Nanobody substitutions against a DUF6318 domain-containing protein

A glycine, the residue with no side chain, lies near the end of an acidic helix in our target, a DUF6318 domain-containing protein from Nocardioides. Our binder, a nanobody, is modelled against that helix and a nearby loop. Every structure here, and every judgment that binding rises, falls or holds, is computed rather than measured.

Target: MSLRTLGALTLTIALALSACTGDDPEPTFAPEPSASATTSPAAASPTPVAQSPEDAVRAWVEARNRALQNGDTSGVESLSSPSCSTCEDLVEPIEAVYGSGGRFQTPGWEIAGLEVQSETDTHANLTVGLTYAAGSTIPSEGASPVEYGAENHMATFRLRHGGGRWLVDFIGYLS

Starting nanobody: EVQLVESGGGLVQAGGSLRLSCVASGIKFTKRAMAWYRQPPGNERDWVATIGRKNTRYADSVKGRFTVSRDNAKNTLYLQMNSLEPEDTATYYCWDNRNRIWGQGTLVTVSS

Computed backbone of the complex, before any changes:
Amino acid sequence: MSLRTLGALTLTIALALSACTGDDPEPTFAPEPSASATTSPAAASPTPVAQSPEDAVRAWVEARNRALQNGDTSGVESLSSPSCSTCEDLVEPIEAVYGSGGRFQTPGWEIAGLEVQSETDTHANLTVGLTYAAGSTIPSEGASPVEYGAENHMATFRLRHGGGRWLVDFIGYLS
Amino acid sequence: EVQLVESGGGLVQAGGSLRLSCVASGIKFTKRAMAWYRQPPGNERDWVATIGRKNTRYADSVKGRFTVSRDNAKNTLYLQMNSLEPEDTATYYCWDNRNRIWGQGTLVTVSS
């Protein structure tokens, strides 16, 4: 049992058809759209592009939370490096639940803290405190909900800058 | 364009076996969760099985009798169906949740 990359296990093990997360998004003040201006009255802003590593991590977490709510993982994919297998490990279980006719009832992840450990023009490493919200998951069509409690974790996010923006390239547990 | 084509359906007696295939084009299976669904005559589609990168899942009604697998080199999803019962009679579909696309379906009829 390794804690370092157990991010790949959280959703799958949490989903041992058991401790899954999912959630109600923030619909009335839609998150900053990565590709489109929100009209939450912030002027039609081109700033949804993640201009810093911190913003890229926040956008990635928000996109994953949204995928829990609607099953659409395209936002998370667009914020992930194609080579990020740990990103895929955290996203594929969402697709598997929705593909099985299941659903999530949890807010997902909340960033409790975020610290840049290193940054160059092309790479960044961040330490991120994550709270996995309590909730339940219906793992497949007709299944009973599986409930789980909140968990706190520390993670490392490694990012690379390419194609004019920061992409998540690796996610792992520190604790 | 993504397309999914099922095959391998047919008429079989109760207790028999069939293997269904779903060939995909326009996607690679290696990093996707893929599913089998079935639609009994006159009923809605029901989930049967899902294969992800690391795990498989089965509806209770087929557990122990059906096995989902894939061959990434052939871009093909399989459903091995054993100990077939008349209640397994349905049109079987593969499903790609990421692209929200169904195959055309293949009919399985299990006679008593």

Numbering is sequential along each chain, not by an antibody scheme. Substitutions are always in the binder, and the starting design is our first running best.

1. Thr50 in CDR2 rests against target Ala96 and hydrogen-bonds to Ser100, while Trp95 in CDR3 lies on target Gly99. What would you expect p.Thr50Tyr with p.Trp95Ser to do to binding? Result: Weaken it greatly, by prediction. No reliable bound arrangement emerges. Tyrosine may crowd the helix and serine may leave a gap, but we cannot separate their effects.

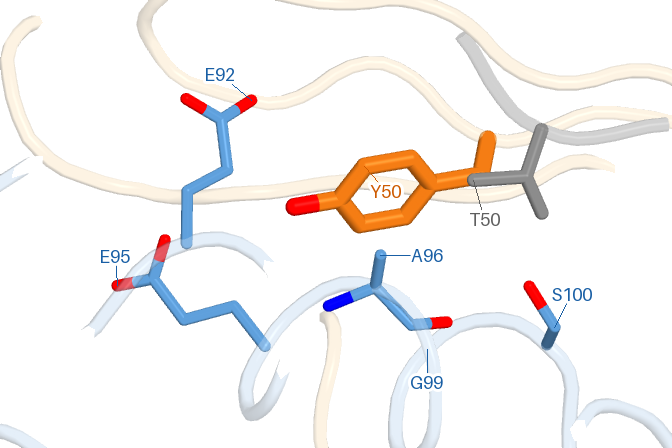
p.Thr50Tyr near target Ala96 and Ser100, with the old side chain gray, the new one orange and target residues blue. The close-ups each come from a single predicted structure, whose polar contacts are dashed; only those that persist from model to model count as bonds in the text.

2. Ala33 in CDR1 sits against target Glu95 and Ala96. Is p.Ala33Asn a help, a hindrance or neither? Result: A severe predicted hindrance. The model finds no convincing placement, perhaps because a polar amide is pushed against the helix without suitable hydrogen-bond partners.

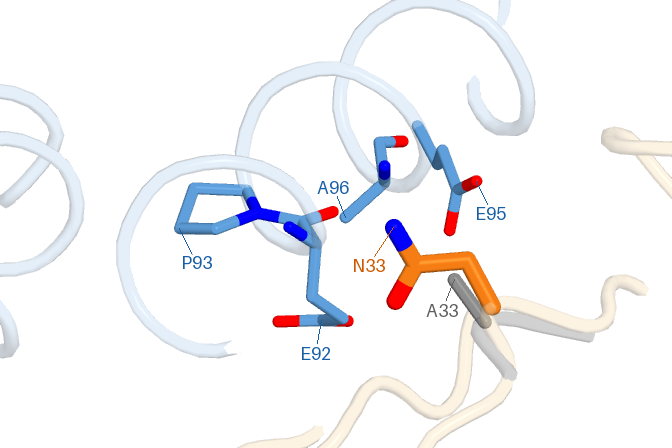
p.Ala33Asn, overlaid on the earlier pose, near target Glu95 and Ala96.

3. Asn55 in CDR2 has no lasting contact with the target. Does p.Asn55Ile weaken or strengthen the association? Result: It strengthens it in the model, and becomes the running best. Ile55 meets target Pro93 and Ala96, and binder Lys31 gains a hydrogen bond to the backbone of target Pro82. Covering a nonpolar patch on this acidic helix probably explains the gain.

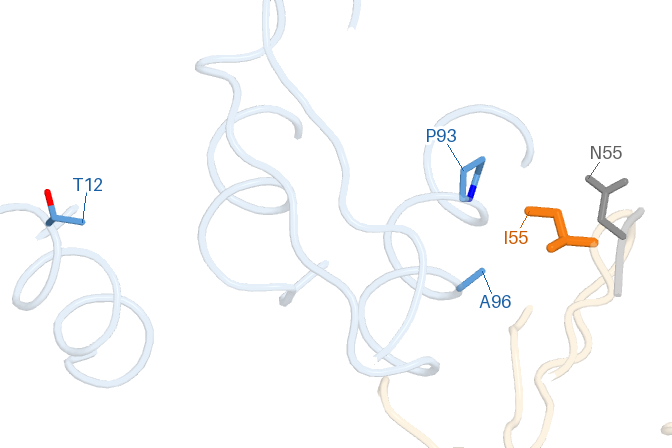
p.Asn55Ile near target Pro93 and Ala96.

4. Gly52 in CDR2 grazes target Glu92, and Asn97 in CDR3 lies against target Tyr98 and Gly99. Would p.Gly52Pro with p.Asn97Tyr give a stronger or weaker binder? Result: Much weaker, as computed. The docking becomes uncertain. Proline could distort the loop, or tyrosine could be too bulky.

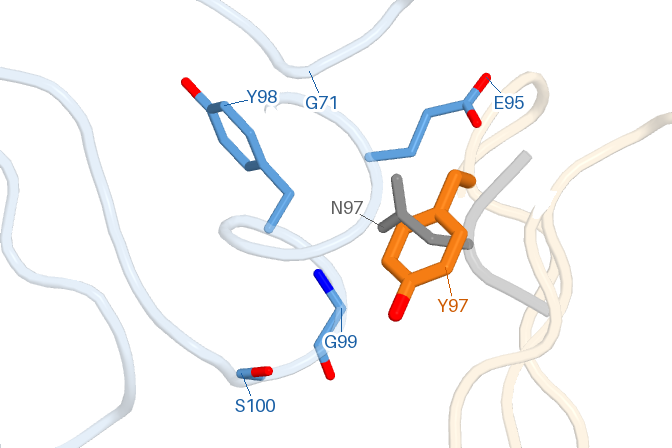
p.Asn97Tyr near target Glu95, Tyr98 and Gly99.

5. Arg57 in CDR2 brushes target Pro139, and Arg100 in CDR3 hydrogen-bonds to the backbone of target Asn70. Is p.Arg57Met with p.Arg100Tyr beneficial? Result: No, the pair is predicted to be highly detrimental. Met57 reaches target Ala96, while Tyr100 holds no steady contact. Both positive charges are gone, which might matter against an acidic surface, but we cannot yet assign blame.

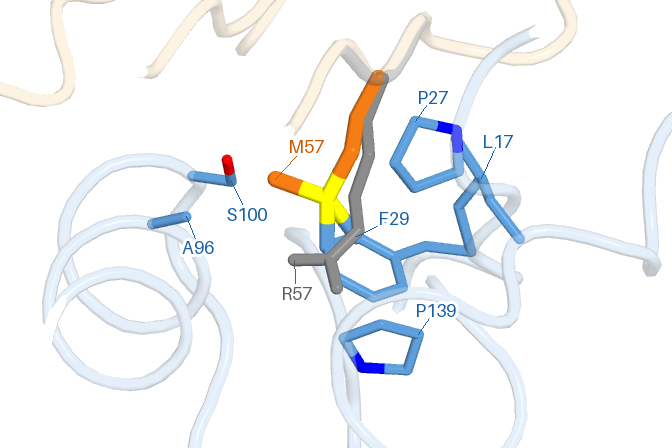
p.Arg57Met near target Ala96, Ser100 and Pro139, with the old binder overlaid on the new pose.

6. Binder Arg57 still only skims target Pro139. Would p.Arg57Met alone disrupt binding? Result: No, it enhances predicted binding and joins the running best. Met57 lightly touches target Ala96, Ser100, Pro139 and Ser140, so a flexible nonpolar chain seems to suit this uncharged spot between helix and loop. The previous loss therefore points to p.Arg100Tyr, alone or in combination.

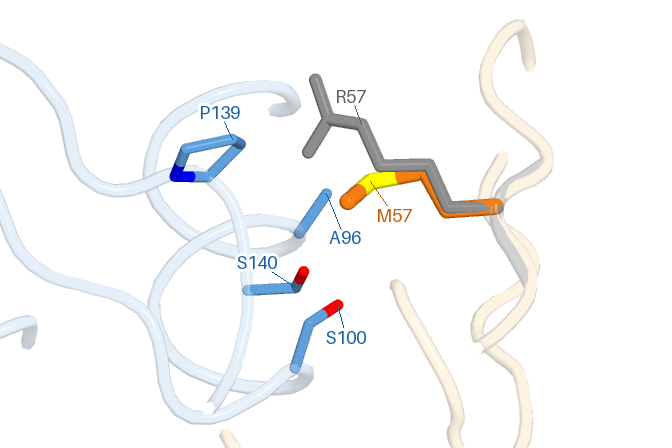
p.Arg57Met near target Ala96, Ser100, Pro139 and Ser140, with the old binder overlaid on the new pose.

7. Binder Lys31 forms a salt bridge with target Glu88 and a hydrogen bond to Pro82's backbone; binder Asn97 adjoins target Tyr98 and Gly99. What should p.Lys31Tyr with p.Asn97Leu do? Result: Probably weaken binding, the model says. Tyr31 touches Glu88 but keeps neither bond, and Leu97 adds contact with target Glu95. Binder Lys54 also loses its salt bridge to target Asp89, and binder Ile55 leaves target Glu92. Lost charge pairing is a plausible cause, though neither substitution is isolated.

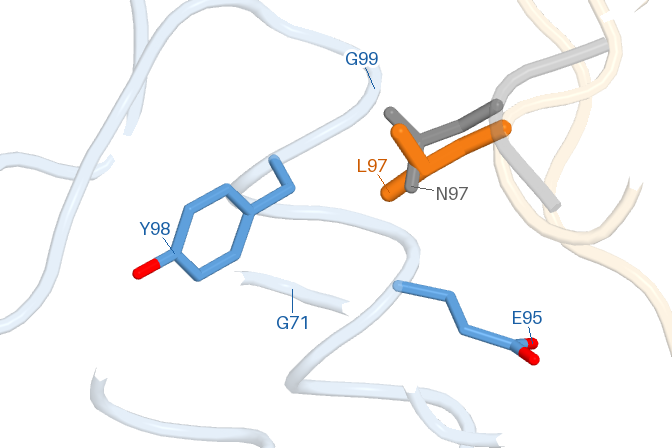
p.Asn97Leu near target Glu95, Tyr98 and Gly99.

8. Arg98 in CDR3 makes salt bridges with target Glu77 and Glu95. What is your verdict on p.Arg98Lys? Result: Neither help nor hindrance in the prediction, so the running best stands. The binder shifts, and Lys98 pairs with Glu77 alone, suggesting that the Glu95 bridge is dispensable.

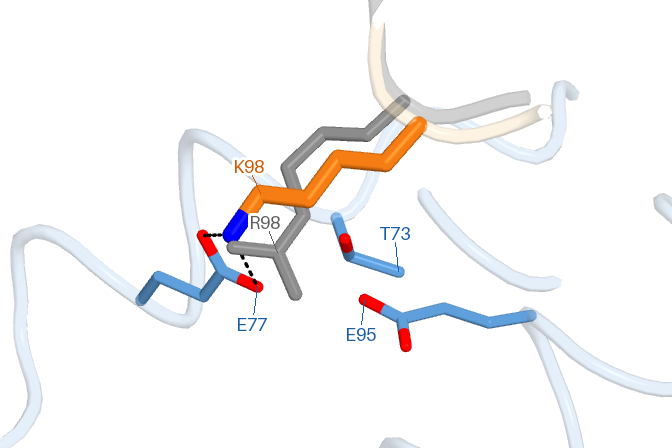
p.Arg98Lys near target Glu77 and Glu95.

9. Binder Asn97 rests on target Tyr98 and Gly99. Does p.Asn97Glu weaken or strengthen the association? Result: It weakens it sharply, by calculation. No dependable complex appears. The new negative charge is probably repelled by nearby target Glu95.

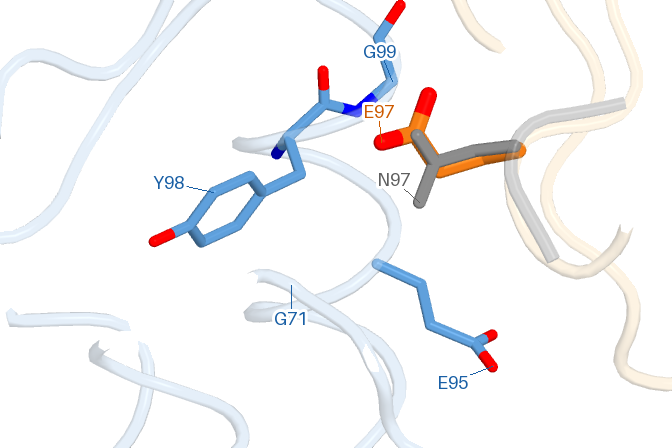
p.Asn97Glu, overlaid on the earlier pose, near target Glu95, Tyr98 and Gly99.

10. Binder Ala33 contacts target Glu95 and Ala96. With p.Ala33Val, would you call the binder stronger or weaker? Result: Stronger, as modelled, and this is the new running best. Val33 sits against Glu95 as the pose moves, and binder Ile55 gains a backbone hydrogen bond with target Glu92. Binder Lys31 lets go of target Pro82, and binder Trp95 of target Gly99. Valine may fill the space better than alanine without asparagine's need for polar partners.

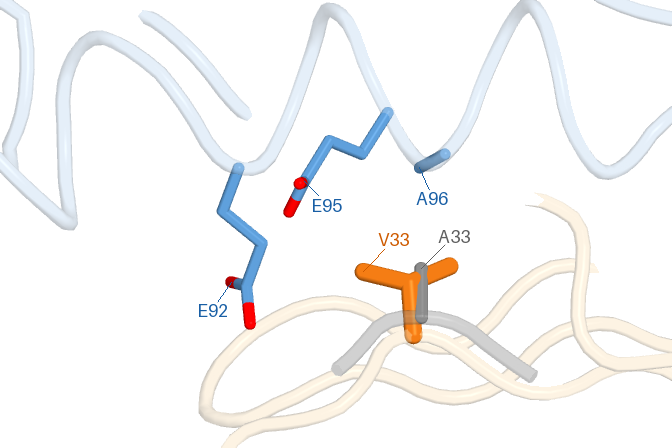
p.Ala33Val near target Glu92, Glu95 and Ala96.

11. Binder Arg98 pairs with target Glu77 and Glu95, while binder Arg100 now only grazes target Asn70. Is p.Arg98Lys with p.Arg100Lys beneficial? Result: Yes, a benefit is predicted, and both enter the running best. The pose shifts, Lys98 keeps only the Glu77 bridge, and Lys100 has no persistent partner. These contacts do not explain the gain. Although p.Arg98Lys was neutral earlier, the background has changed, so neither substitution gets sole credit.

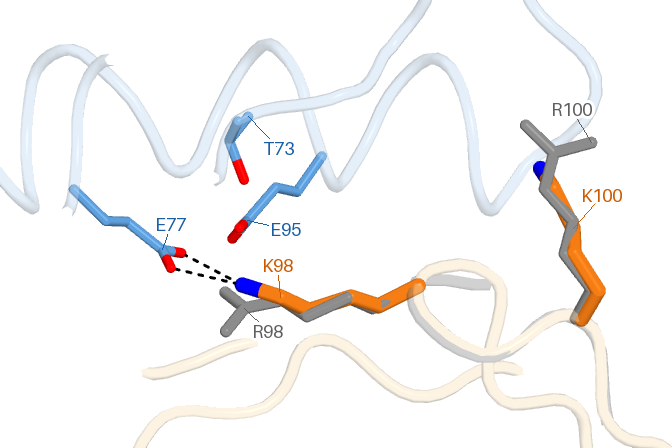
p.Arg98Lys and p.Arg100Lys with target Thr73, Glu77 and Glu95, the old binder overlaid on the new pose.

12. Binder Met57 now nestles against target Ala96 and Pro139. Would p.Met57His disrupt binding? Result: Yes, predicted binding declines. His57 only skims target Ser100, Pro139 and Ser140, the binder moves, and its Val33 loses the contact it has by now with target Ala96. A rigid polar ring seems to fit less well than methionine.

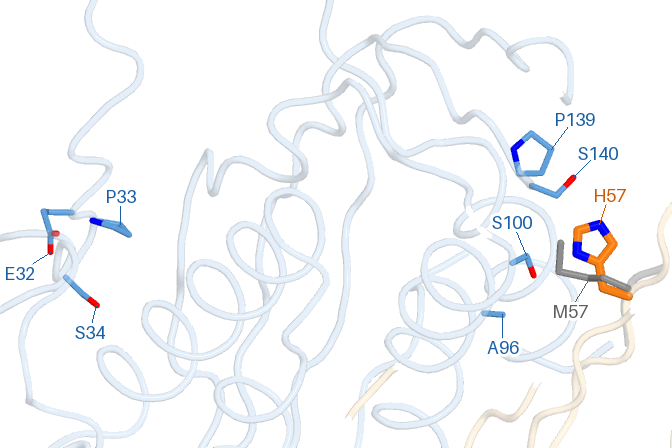
p.Met57His near target Ala96, Ser100, Pro139 and Ser140.

13. In the running best, binder Trp95 again covers target Gly99. What would you expect from p.Trp95Leu? Result: Probably nothing; computed binding is about the same, and Trp95 stays. Leu95 makes only slight contact with Gly99, and binder Asn97 loses touch with target Tyr98. The large ring appears unnecessary.

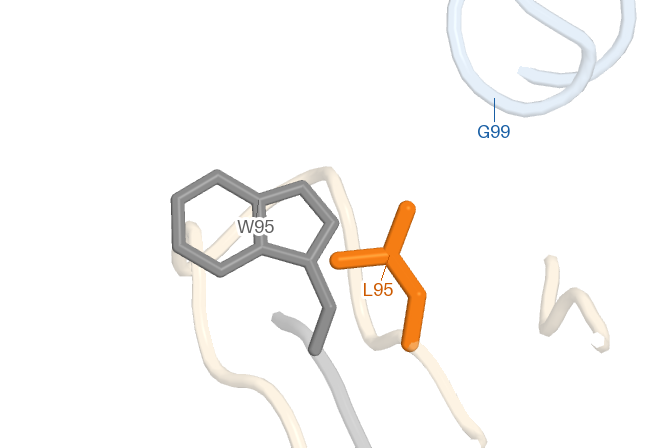
p.Trp95Leu near target Gly99.

14. Binder Trp95 still lies over target Gly99. Does p.Trp95Tyr help, hinder or do neither? Result: Neither, by prediction, and the running best is unchanged. Tyr95 just brushes Gly99. This position seems to accept several sizeable side chains.

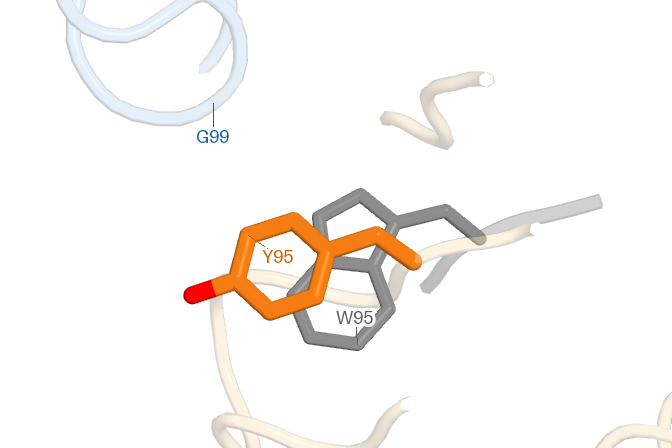
p.Trp95Tyr near target Gly99.

15. Binder Thr50 touches target Ala96 and hydrogen-bonds to Ser100. Does p.Thr50Phe weaken or strengthen the association? Result: It weakens it drastically in the model, leaving no credible docking. Phenylalanine lacks the hydroxyl and probably finds no room, which suggests that tyrosine here could account for the first variant's loss.

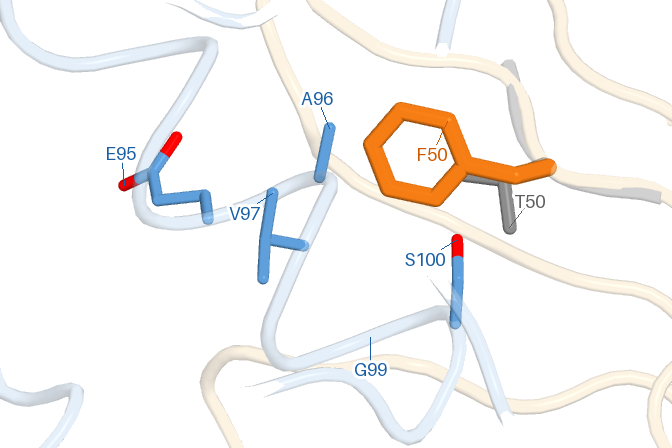
p.Thr50Phe, overlaid on the earlier pose, near target Ala96 and Ser100.

16. Binder Val33 sits among target Glu92, Glu95 and Ala96. Would p.Val33Glu make a stronger or weaker binder? Result: Far weaker, as predicted. The binder has no trustworthy position. A carboxylate between target glutamates is likely to be repelled and costly to strip of water.

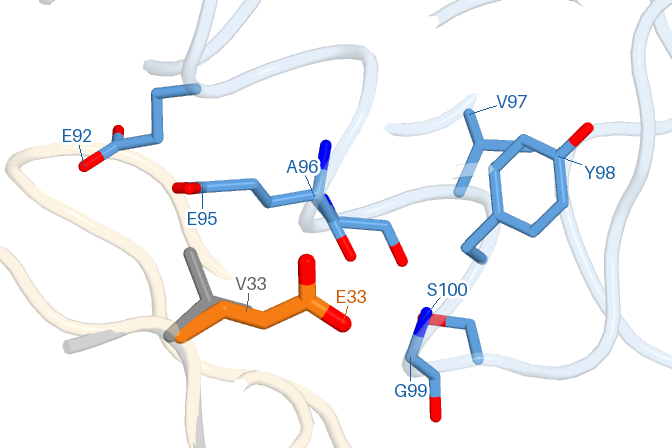
p.Val33Glu, overlaid on the earlier pose, near target Glu92, Glu95 and Ala96.

The best design overall is variant 11, carrying p.Ala33Val, p.Asn55Ile, p.Arg57Met, p.Arg98Lys and p.Arg100Lys. It is predicted to bind far better than the start, with a confidently modelled interface.

Final nanobody: EVQLVESGGGLVQAGGSLRLSCVASGIKFTKRVMAWYRQPPGNERDWVATIGRKITMYADSVKGRFTVSRDNAKNTLYLQMNSLEPEDTATYYCWDNKNKIWGQGTLVTVSS

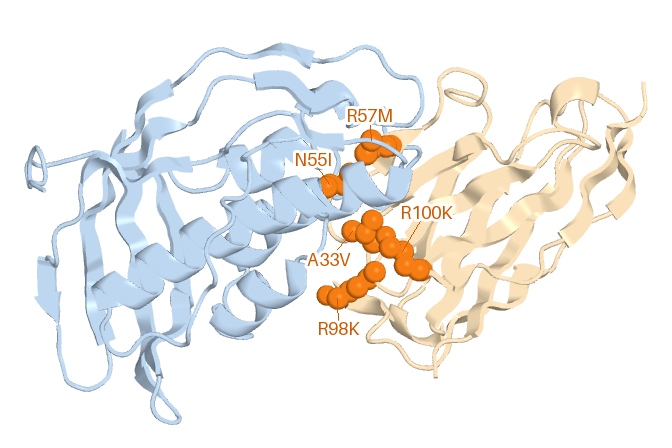
The final complex, with the target pale blue, the binder pale orange and side chains that differ from the start as orange spheres.

What does this target want? The predictions favor nonpolar side chains around target Ala96: compact valine at binder position 33, isoleucine at 55 reaching target Pro93, and flexible methionine at 57 reaching target Pro139. Small Thr50 completes this group, hydrogen-bonding to target Ser100.

Around that centre, the modelled interface pairs positive charges with target acids: binder Lys31 with Glu88, Arg53 with Glu88 and Asp89, Lys54 with Asp89, and Lys98 with Glu77. In the binder's framework, Tyr37 hydrogen-bonds to the backbone of target Gly99 and Gly101, and Trp47 lies against target Ser100, Ser140 and Glu141. Arg53, Lys54 and these framework residues remain untested.

The predictions accept tryptophan, leucine or tyrosine at binder position 95, and favor keeping neutral Asn97 and a positive charge at 100. They argue against glutamate at 33 or 97, asparagine at 33, aromatic rings at 50, histidine at 57 and, less certainly, tyrosine at 100.